# Reading substitutions in a minibinder against an OmpR family regulator

The target is a DNA-binding response regulator of the OmpR family, from Sphingomonadales: MTFATSPARRSILIVEDEAMIAMMLEEFLETLGHQVRGVAATLTEARDRVRDGGFDLAILDCHLDGEEVWPIAEMLDRADIPFILSSGGAMDEVPAPFAGRPMLAKPYTIGTISDILAASGEK

The starting design is a minibinder of 75 residues: SIFYEVLASEIVNGFYAKWMQYFKEGKSDEEVDELAEEYKRIVDERAQGNIAFADLAKGFIDRLAARVKAYKAAQ

Here is the predicted structure of the unmutated complex.
Amino acid sequence: MTFATSPARRSILIVEDEAMIAMMLEEFLETLGHQVRGVAATLTEARDRVRDGGFDLAILDCHLDGEEVWPIAEMLDRADIPFILSSGGAMDEVPAPFAGRPMLAKPYTIGTISDILAASGEK
Amino acid sequence: SIFYEVLASEIVNGFYAKWMQYFKEGKSDEEVDELAEEYKRIVDERAQGNIAFADLAKGFIDRLAARVKAYKAAQ
Repeated sequence: MTFATSPARRSILIVEDEAMIAMMLEEFLETLGHQVRGVAATLTEARDRVRDGGFDLAILDCHLDGEEVWPIAEMLDRADIPFILSSGGAMDEVPAPFAGRPMLAKPYTIGTISDILAASGEK
Repeated sequence: SIFYEVLASEIVNGFYAKWMQYFKEGKSDEEVDELAEEYKRIVDERAQGNIAFADLAKGFIDRLAARVKAYKAAQ
């Protein structure tokens, strides 16, 4: 069976404060043929990376070490850059503007990451 | 495709879960290397001569193992 809808190679920003998770995402994405533009562990780093650009998809951890990621999501929307939300709970409080965005539930598997990237690449 | 089969395999997922656990526990580089070698042996046993699957799976295992070392060296 051939999967005809594999996404084009992406340049991806990771917003994630846990180094273990960021490391895993970097390796997985590179293995799939994508480029990781960078990893931002804080809101300040994330704001700088979004302002600098150079990526076409972001993965945003909903729980960024006691800070809210939603200002970053707003910046991405204004820049017309798609993003995937990452969540550790089934019912994280996602504000209504972002409730319909693709969600990657922790703990990840390689399969769930691959599937959500394939679905997201179609847009 | 063979790439998706490797990424979805229970062998690769099992290594990945243990790799994350070892990192959290502060396991030594030697212990991570031993884990990688263990899982590469399992790949060889389960691949049943499928060389492309085995090469891809072992490559992923080796790269994850190396990434922990690079991270620790940068700290």

The site on the target is mostly helical. It combines nonpolar residues (A19, M20, I21, M23, M24, F28 and I110) with the acidic E26, E27 and E30 and the polar T31, while loops contribute E18 and P107 to T109. The binder faces it with helices 1 and 3.

All structures and outcomes here are predictions from computed models of the complex, not measurements. Each trial is compared with the incumbent, the best design so far.

## Trial 1: R67W

Problem: What happens when tryptophan replaces arginine at position 67, in helix 3?

Solution: R67W is predicted to be harmful. Binder R67 lies against target M23 and forms salt bridges with target E26, E27 and E30. The variant cannot be placed reliably, perhaps because its bulky, neutral ring offers those acids no opposite charge.

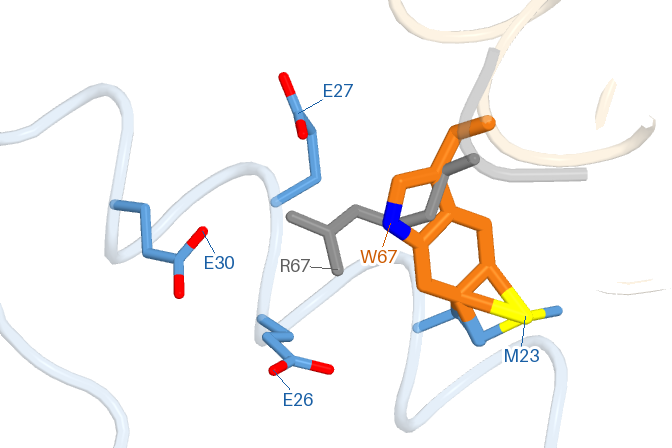
R67W with target M23, E26, E27 and E30, showing the old side chain in gray, the new in orange and the target residues in blue. Each close-up shows one of several predicted models, with close polar atoms joined by dashes; some don't hold up in repeat predictions, and the text doesn't count them.

## Trial 2: R67Q

Problem: How does the slimmer, polar glutamine fare there?

Solution: With R67Q the modelled interaction gets weaker, and the pose is uncertain. Glutamine can form hydrogen bonds but not salt bridges, which suggests that the starting design leans on the charge.

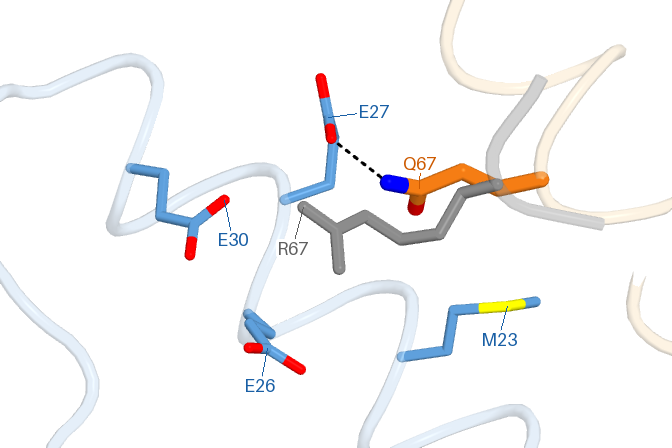
R67Q beside target M23, E26, E27 and E30.

## Trial 3: M20K+F60K

Problem: What comes of adding a lysine to each of helices 1 and 3?

Solution: M20K+F60K is expected to give a weaker binder. Binder M20 touches the target's own M20, and binder F60 meets target E27, F28 and I110. No dependable pose survives the change. Charges probably suit these largely nonpolar surroundings poorly, though the two effects cannot be separated.

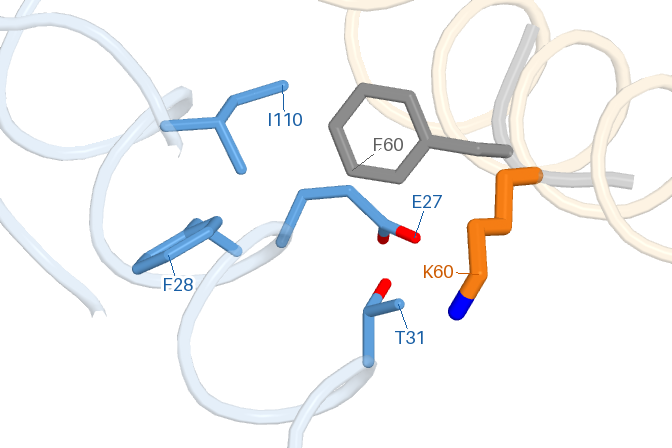
F60K laid onto the earlier design's pose, with target E27, F28, T31 and I110.

## Trial 4: K24I+R67I

Problem: What if two basic residues, in helices 1 and 3, become isoleucine?

Solution: K24I+R67I is predicted to be harmful. Binder K24 rests on target M20 beforehand, but the variant's contacts are unresolved. Losing the salt bridges of binder R67 is a plausible contributor.

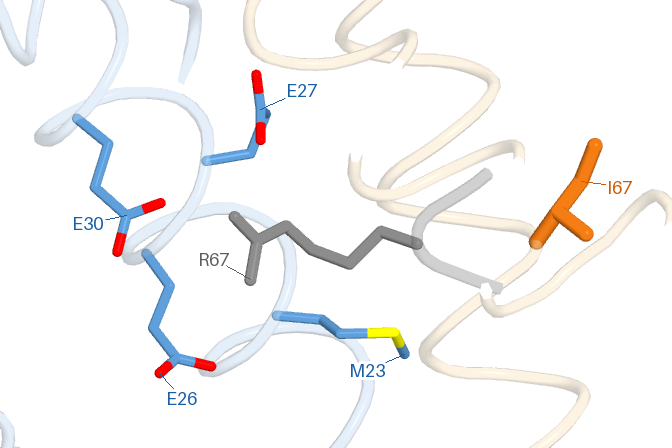
R67I with target M23, E26, E27 and E30.

## Trial 5: R67H

Problem: What does histidine do at position 67?

Solution: The modelled interaction gets weaker with R67H, and the binder finds no clear placement. Shorter than arginine and mostly neutral, histidine is unlikely to reproduce its links to the target glutamates.

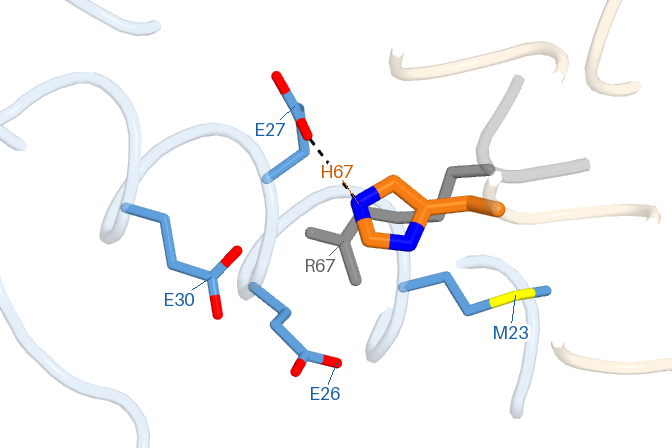
R67H near target M23, E26, E27 and E30.

## Trial 6: A8L

Problem: What follows when an alanine in helix 1 grows into leucine?

Solution: A8L is predicted to be very helpful, and the variant becomes the incumbent. Binder A8 has no consistent partner, whereas L8 reaches target F3 and I110. The pose shifts: binder Y4 meets target M1, binder E5 meets target F3, and binder S9 hydrogen-bonds to the backbone of target I110. The longer nonpolar side chain seems to anchor this end of the helix.

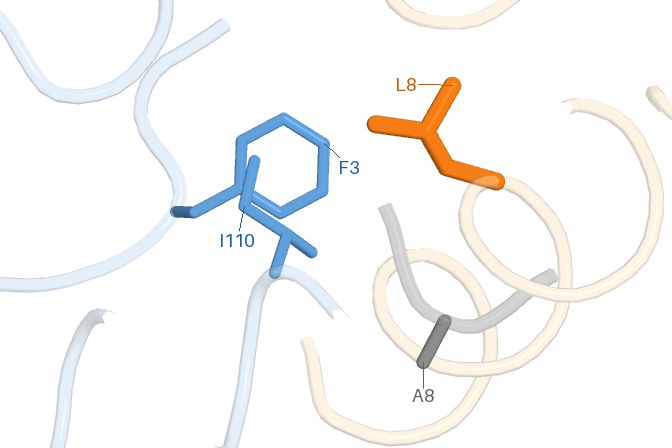
A8L with target F3 and I110, the old binder laid onto the new pose.

## Trial 7: Y71F

Problem: What is the effect of removing a tyrosine hydroxyl from helix 3?

Solution: Y71F is expected to make a weaker binder. Binder Y71 now covers target A19, M20 and M23, and phenylalanine loses the M20 contact. Tyrosine's extra reach may be what matters.

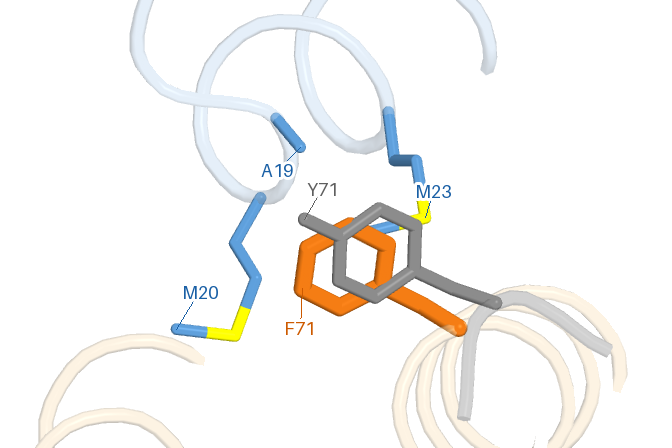
Y71F against target A19, M20 and M23.

## Trial 8: F60I

Problem: How does a branched aliphatic side chain compare with the ring at position 60?

Solution: F60I is predicted to be harmless but brings no gain, so the incumbent stays. The side chain trades target E27 and F28 for T31, while binder L56 loses its contact with target T31. An aromatic ring appears optional here.

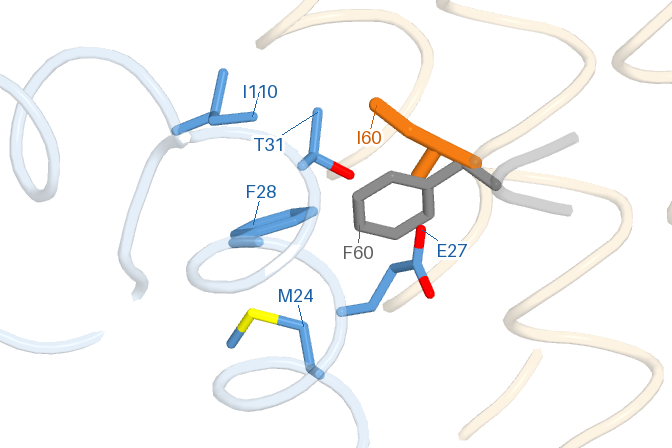
F60I among target M24, E27, F28, T31 and I110.

## Trial 9: S9N

Problem: What if a serine in helix 1 becomes the larger asparagine?

Solution: S9N makes the modelled interaction weaker. Asparagine touches target T109 and I110 but lacks serine's hydrogen bond to the I110 backbone. Binder W19, L56 and Y71 also lose contact with target M23, F3 and M20, respectively, so that bond may help align the whole binder.

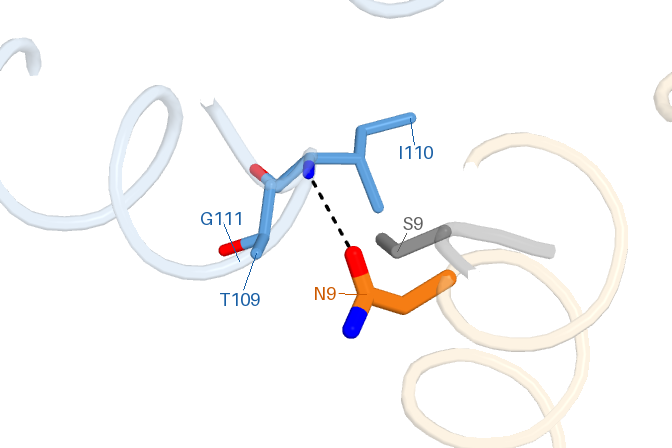
S9N beside target T109, I110 and G111.

## Trial 10: L56S+Y71M

Problem: How does the design respond to a serine and a methionine in helix 3?

Solution: L56S+Y71M is predicted to be very harmful. In the incumbent, binder L56 sits against target M1, F3 and T31, and binder Y71 against target A19, M20 and M23. The variant has no trustworthy pose, and reduced packing at either position could be responsible.

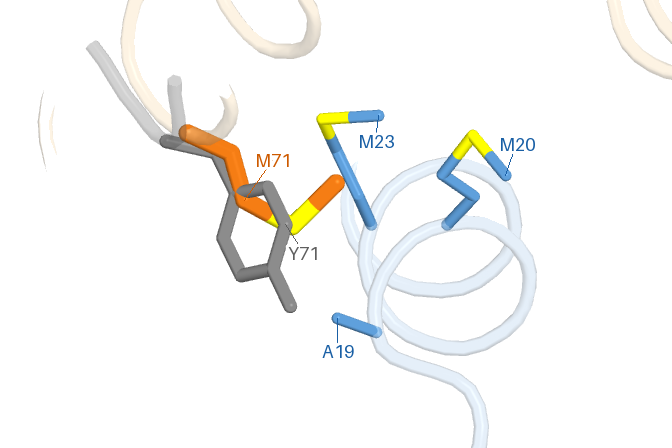
Y71M with target A19, M20 and M23.

## Trial 11: F60H+R63T

Problem: What about histidine and threonine on neighbouring turns of helix 3?

Solution: F60H+R63T is expected to give a far weaker binder. It puts a polar ring where binder F60 meets target E27 and F28, and removes the charge that pairs binder R63 with target E27. Either might account for the resulting uncertain placement.

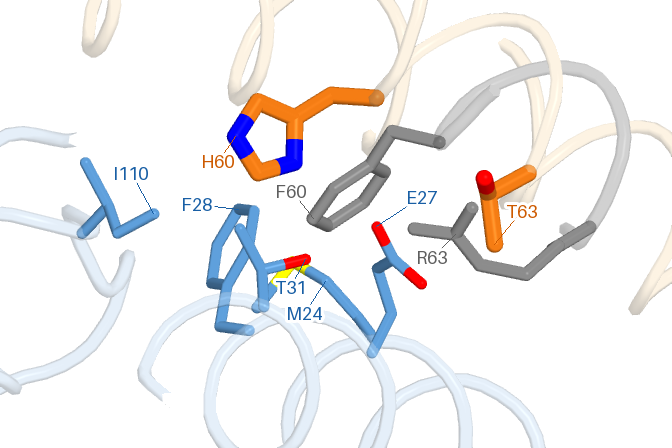
F60H+R63T with target M24, E27, F28, T31 and I110.

## Trial 12: E5D+N13G

Problem: What happens when one helix 1 side chain is shortened and another removed?

Solution: With E5D+N13G the modelled interaction gets much weaker. Binder D5 still touches target I110, but binder positions 5 and 8 both lose target F3. Glycine gives up the hydrogen bond from binder N13 to the backbone of target Y108 and may also loosen the helix. Neither substitution is tested alone.

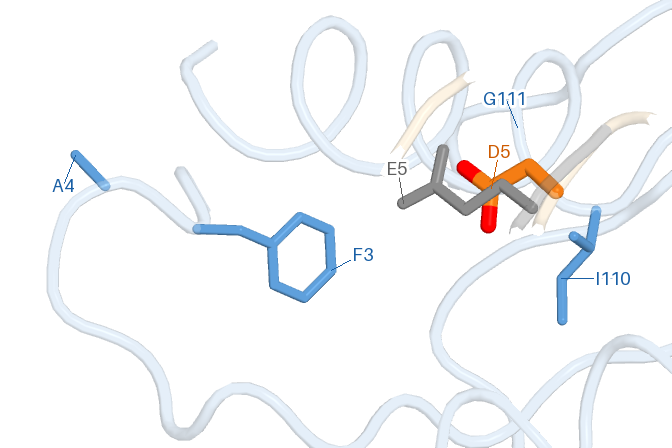
E5D near target F3, A4, I110 and G111.

## Trial 13: F23L

Problem: How does leucine compare with phenylalanine late in helix 1?

Solution: F23L is predicted to be harmful. Both side chains touch target M20, so the local contact does not explain the result. Elsewhere, binder W19, R63 and Y71 lose packing against target M23, E27 and M20, respectively, hinting at a subtly altered fit.

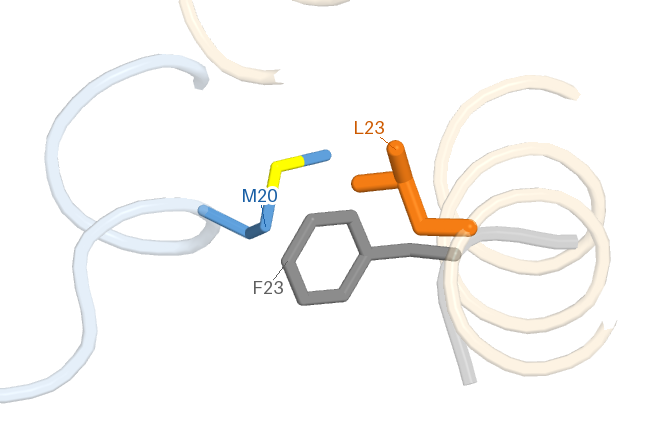
F23L against target M20.

## Trial 14: Y16V+W19L

Problem: What if two aromatic residues in helix 1 become smaller aliphatic ones?

Solution: The modelled interaction gets much stronger, and Y16V+W19L joins A8L in the incumbent. Binder V16 keeps tyrosine's contacts with target M20 and M24. Binder L19 only grazes target M20, where tryptophan lies on both M20 and M23. Meanwhile binder N13 gains target M24, and binder M20 gains target E18 and I21. Less bulk may let the helix settle more snugly, with the credit belonging to the pair.

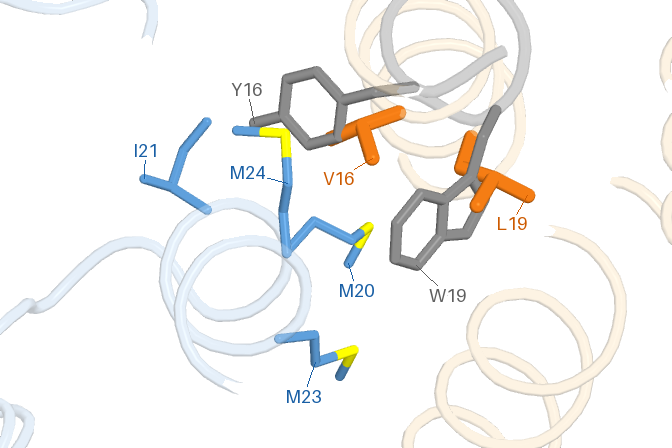
Y16V+W19L with target M20, I21, M23 and M24.

## Trial 15: N13M+R67V

Problem: What do nonpolar side chains bring to positions 13 and 67?

Solution: N13M+R67V is expected to make a much weaker binder, and its pose is unresolved. Methionine cannot replace asparagine's hydrogen bond to target Y108, nor valine arginine's salt bridges. Either loss, or both, may be responsible.

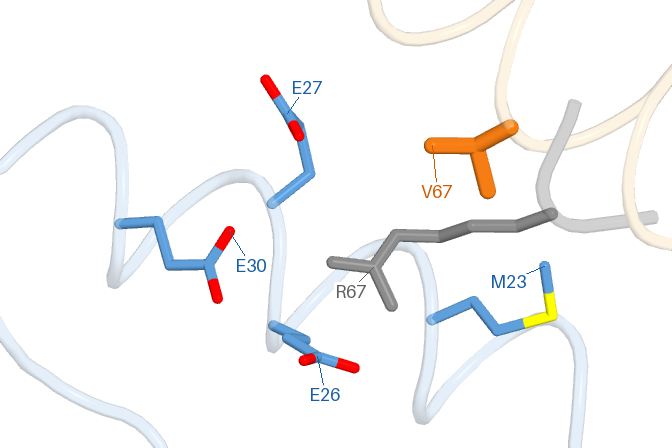
R67V beside target M23, E26, E27 and E30.

## Trial 16: V12P+R67P

Problem: How do helices 1 and 3 respond to a proline each?

Solution: V12P+R67P is predicted to be very harmful. It replaces binder V12, which rests on target M24 and F28, along with the salt-bridging R67, and no reliable pose emerges. Proline lacks a backbone amide hydrogen, so distorted helices are a likely cause.

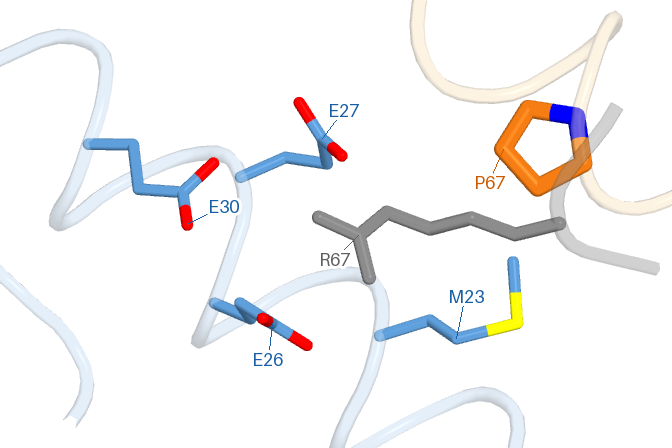
R67P with target M23, E26, E27 and E30.

## Trial 17: F60M+R67T

Problem: What results from pairing methionine and threonine in helix 3?

Solution: F60M+R67T is predicted to be harmless, roughly matching the incumbent without replacing it. Binder M60 keeps target F28 and T31 but loses E27. Binder T67 retains only target M23, with no salt bridges. Those bridges therefore look dispensable in this setting, perhaps because the revised helix 1 holds the pose or because methionine compensates.

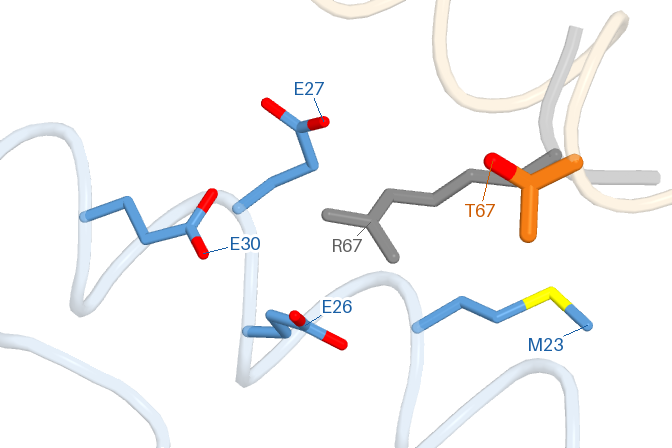
R67T near target M23, E26, E27 and E30.

## Trial 18: L64E

Problem: What happens when a leucine in helix 3 becomes glutamate?

Solution: L64E makes the modelled interaction far weaker. Binder L64 lies against target M23 and E27. Glutamate makes a hydrogen bond to the backbone of target M24 but brings its negative charge close to target E27, and repulsion probably dominates. Binder N13 and L56 gain target T109 and T31, respectively, but binder E5 loses target I110, and binder S9 loses both target T109 and its hydrogen bond.

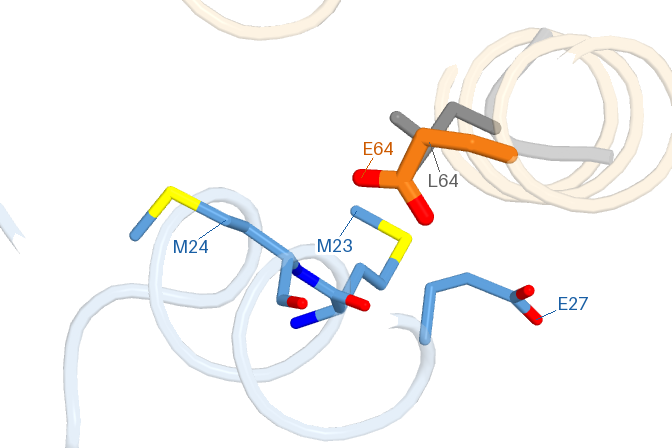
L64E with target M23, M24 and E27.

## The resulting design

The best design overall is A8L+Y16V+W19L, expected to be a far stronger binder than the start and modelled with a confident interface: SIFYEVLLSEIVNGFVAKLMQYFKEGKSDEEVDELAEEYKRIVDERAQGNIAFADLAKGFIDRLAARVKAYKAAQ

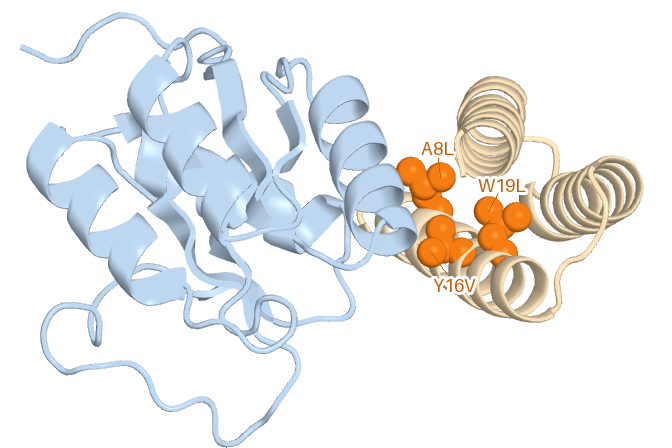
The whole final complex, with the target pale blue, the binder pale orange and the side chains changed by A8L+Y16V+W19L as orange spheres.

## What this target wants from a binder

Along binder helix 1, the predictions favor nonpolar side chains sized to their places: leucine at 8 against target I110, and the compact pair V16 and L19 over the larger aromatics. Binder V12, M20 and F23 complete the cover of target M20, I21, M24 and F28, with phenylalanine preferred to leucine at 23. Binder S9 and N13 supply hydrogen bonds to the target backbone, although only S9 is tested alone.

Along binder helix 3, they favor a hydrophobic residue at 60, leucine over glutamate at 64, and tyrosine at 71. Binder R63 and R67 complement the target's acidic patch. Arginine at 67 matters in the starting design, though threonine is tolerated alongside F60M in the final one.

The predictions argue against placing a negative charge beside target E27 and against giving up the hydrogen bonds to the target backbone. On the weaker evidence of paired substitutions, they also discourage polar or charged residues at binder positions 20, 56 and 60, and proline or glycine within the contacting helices.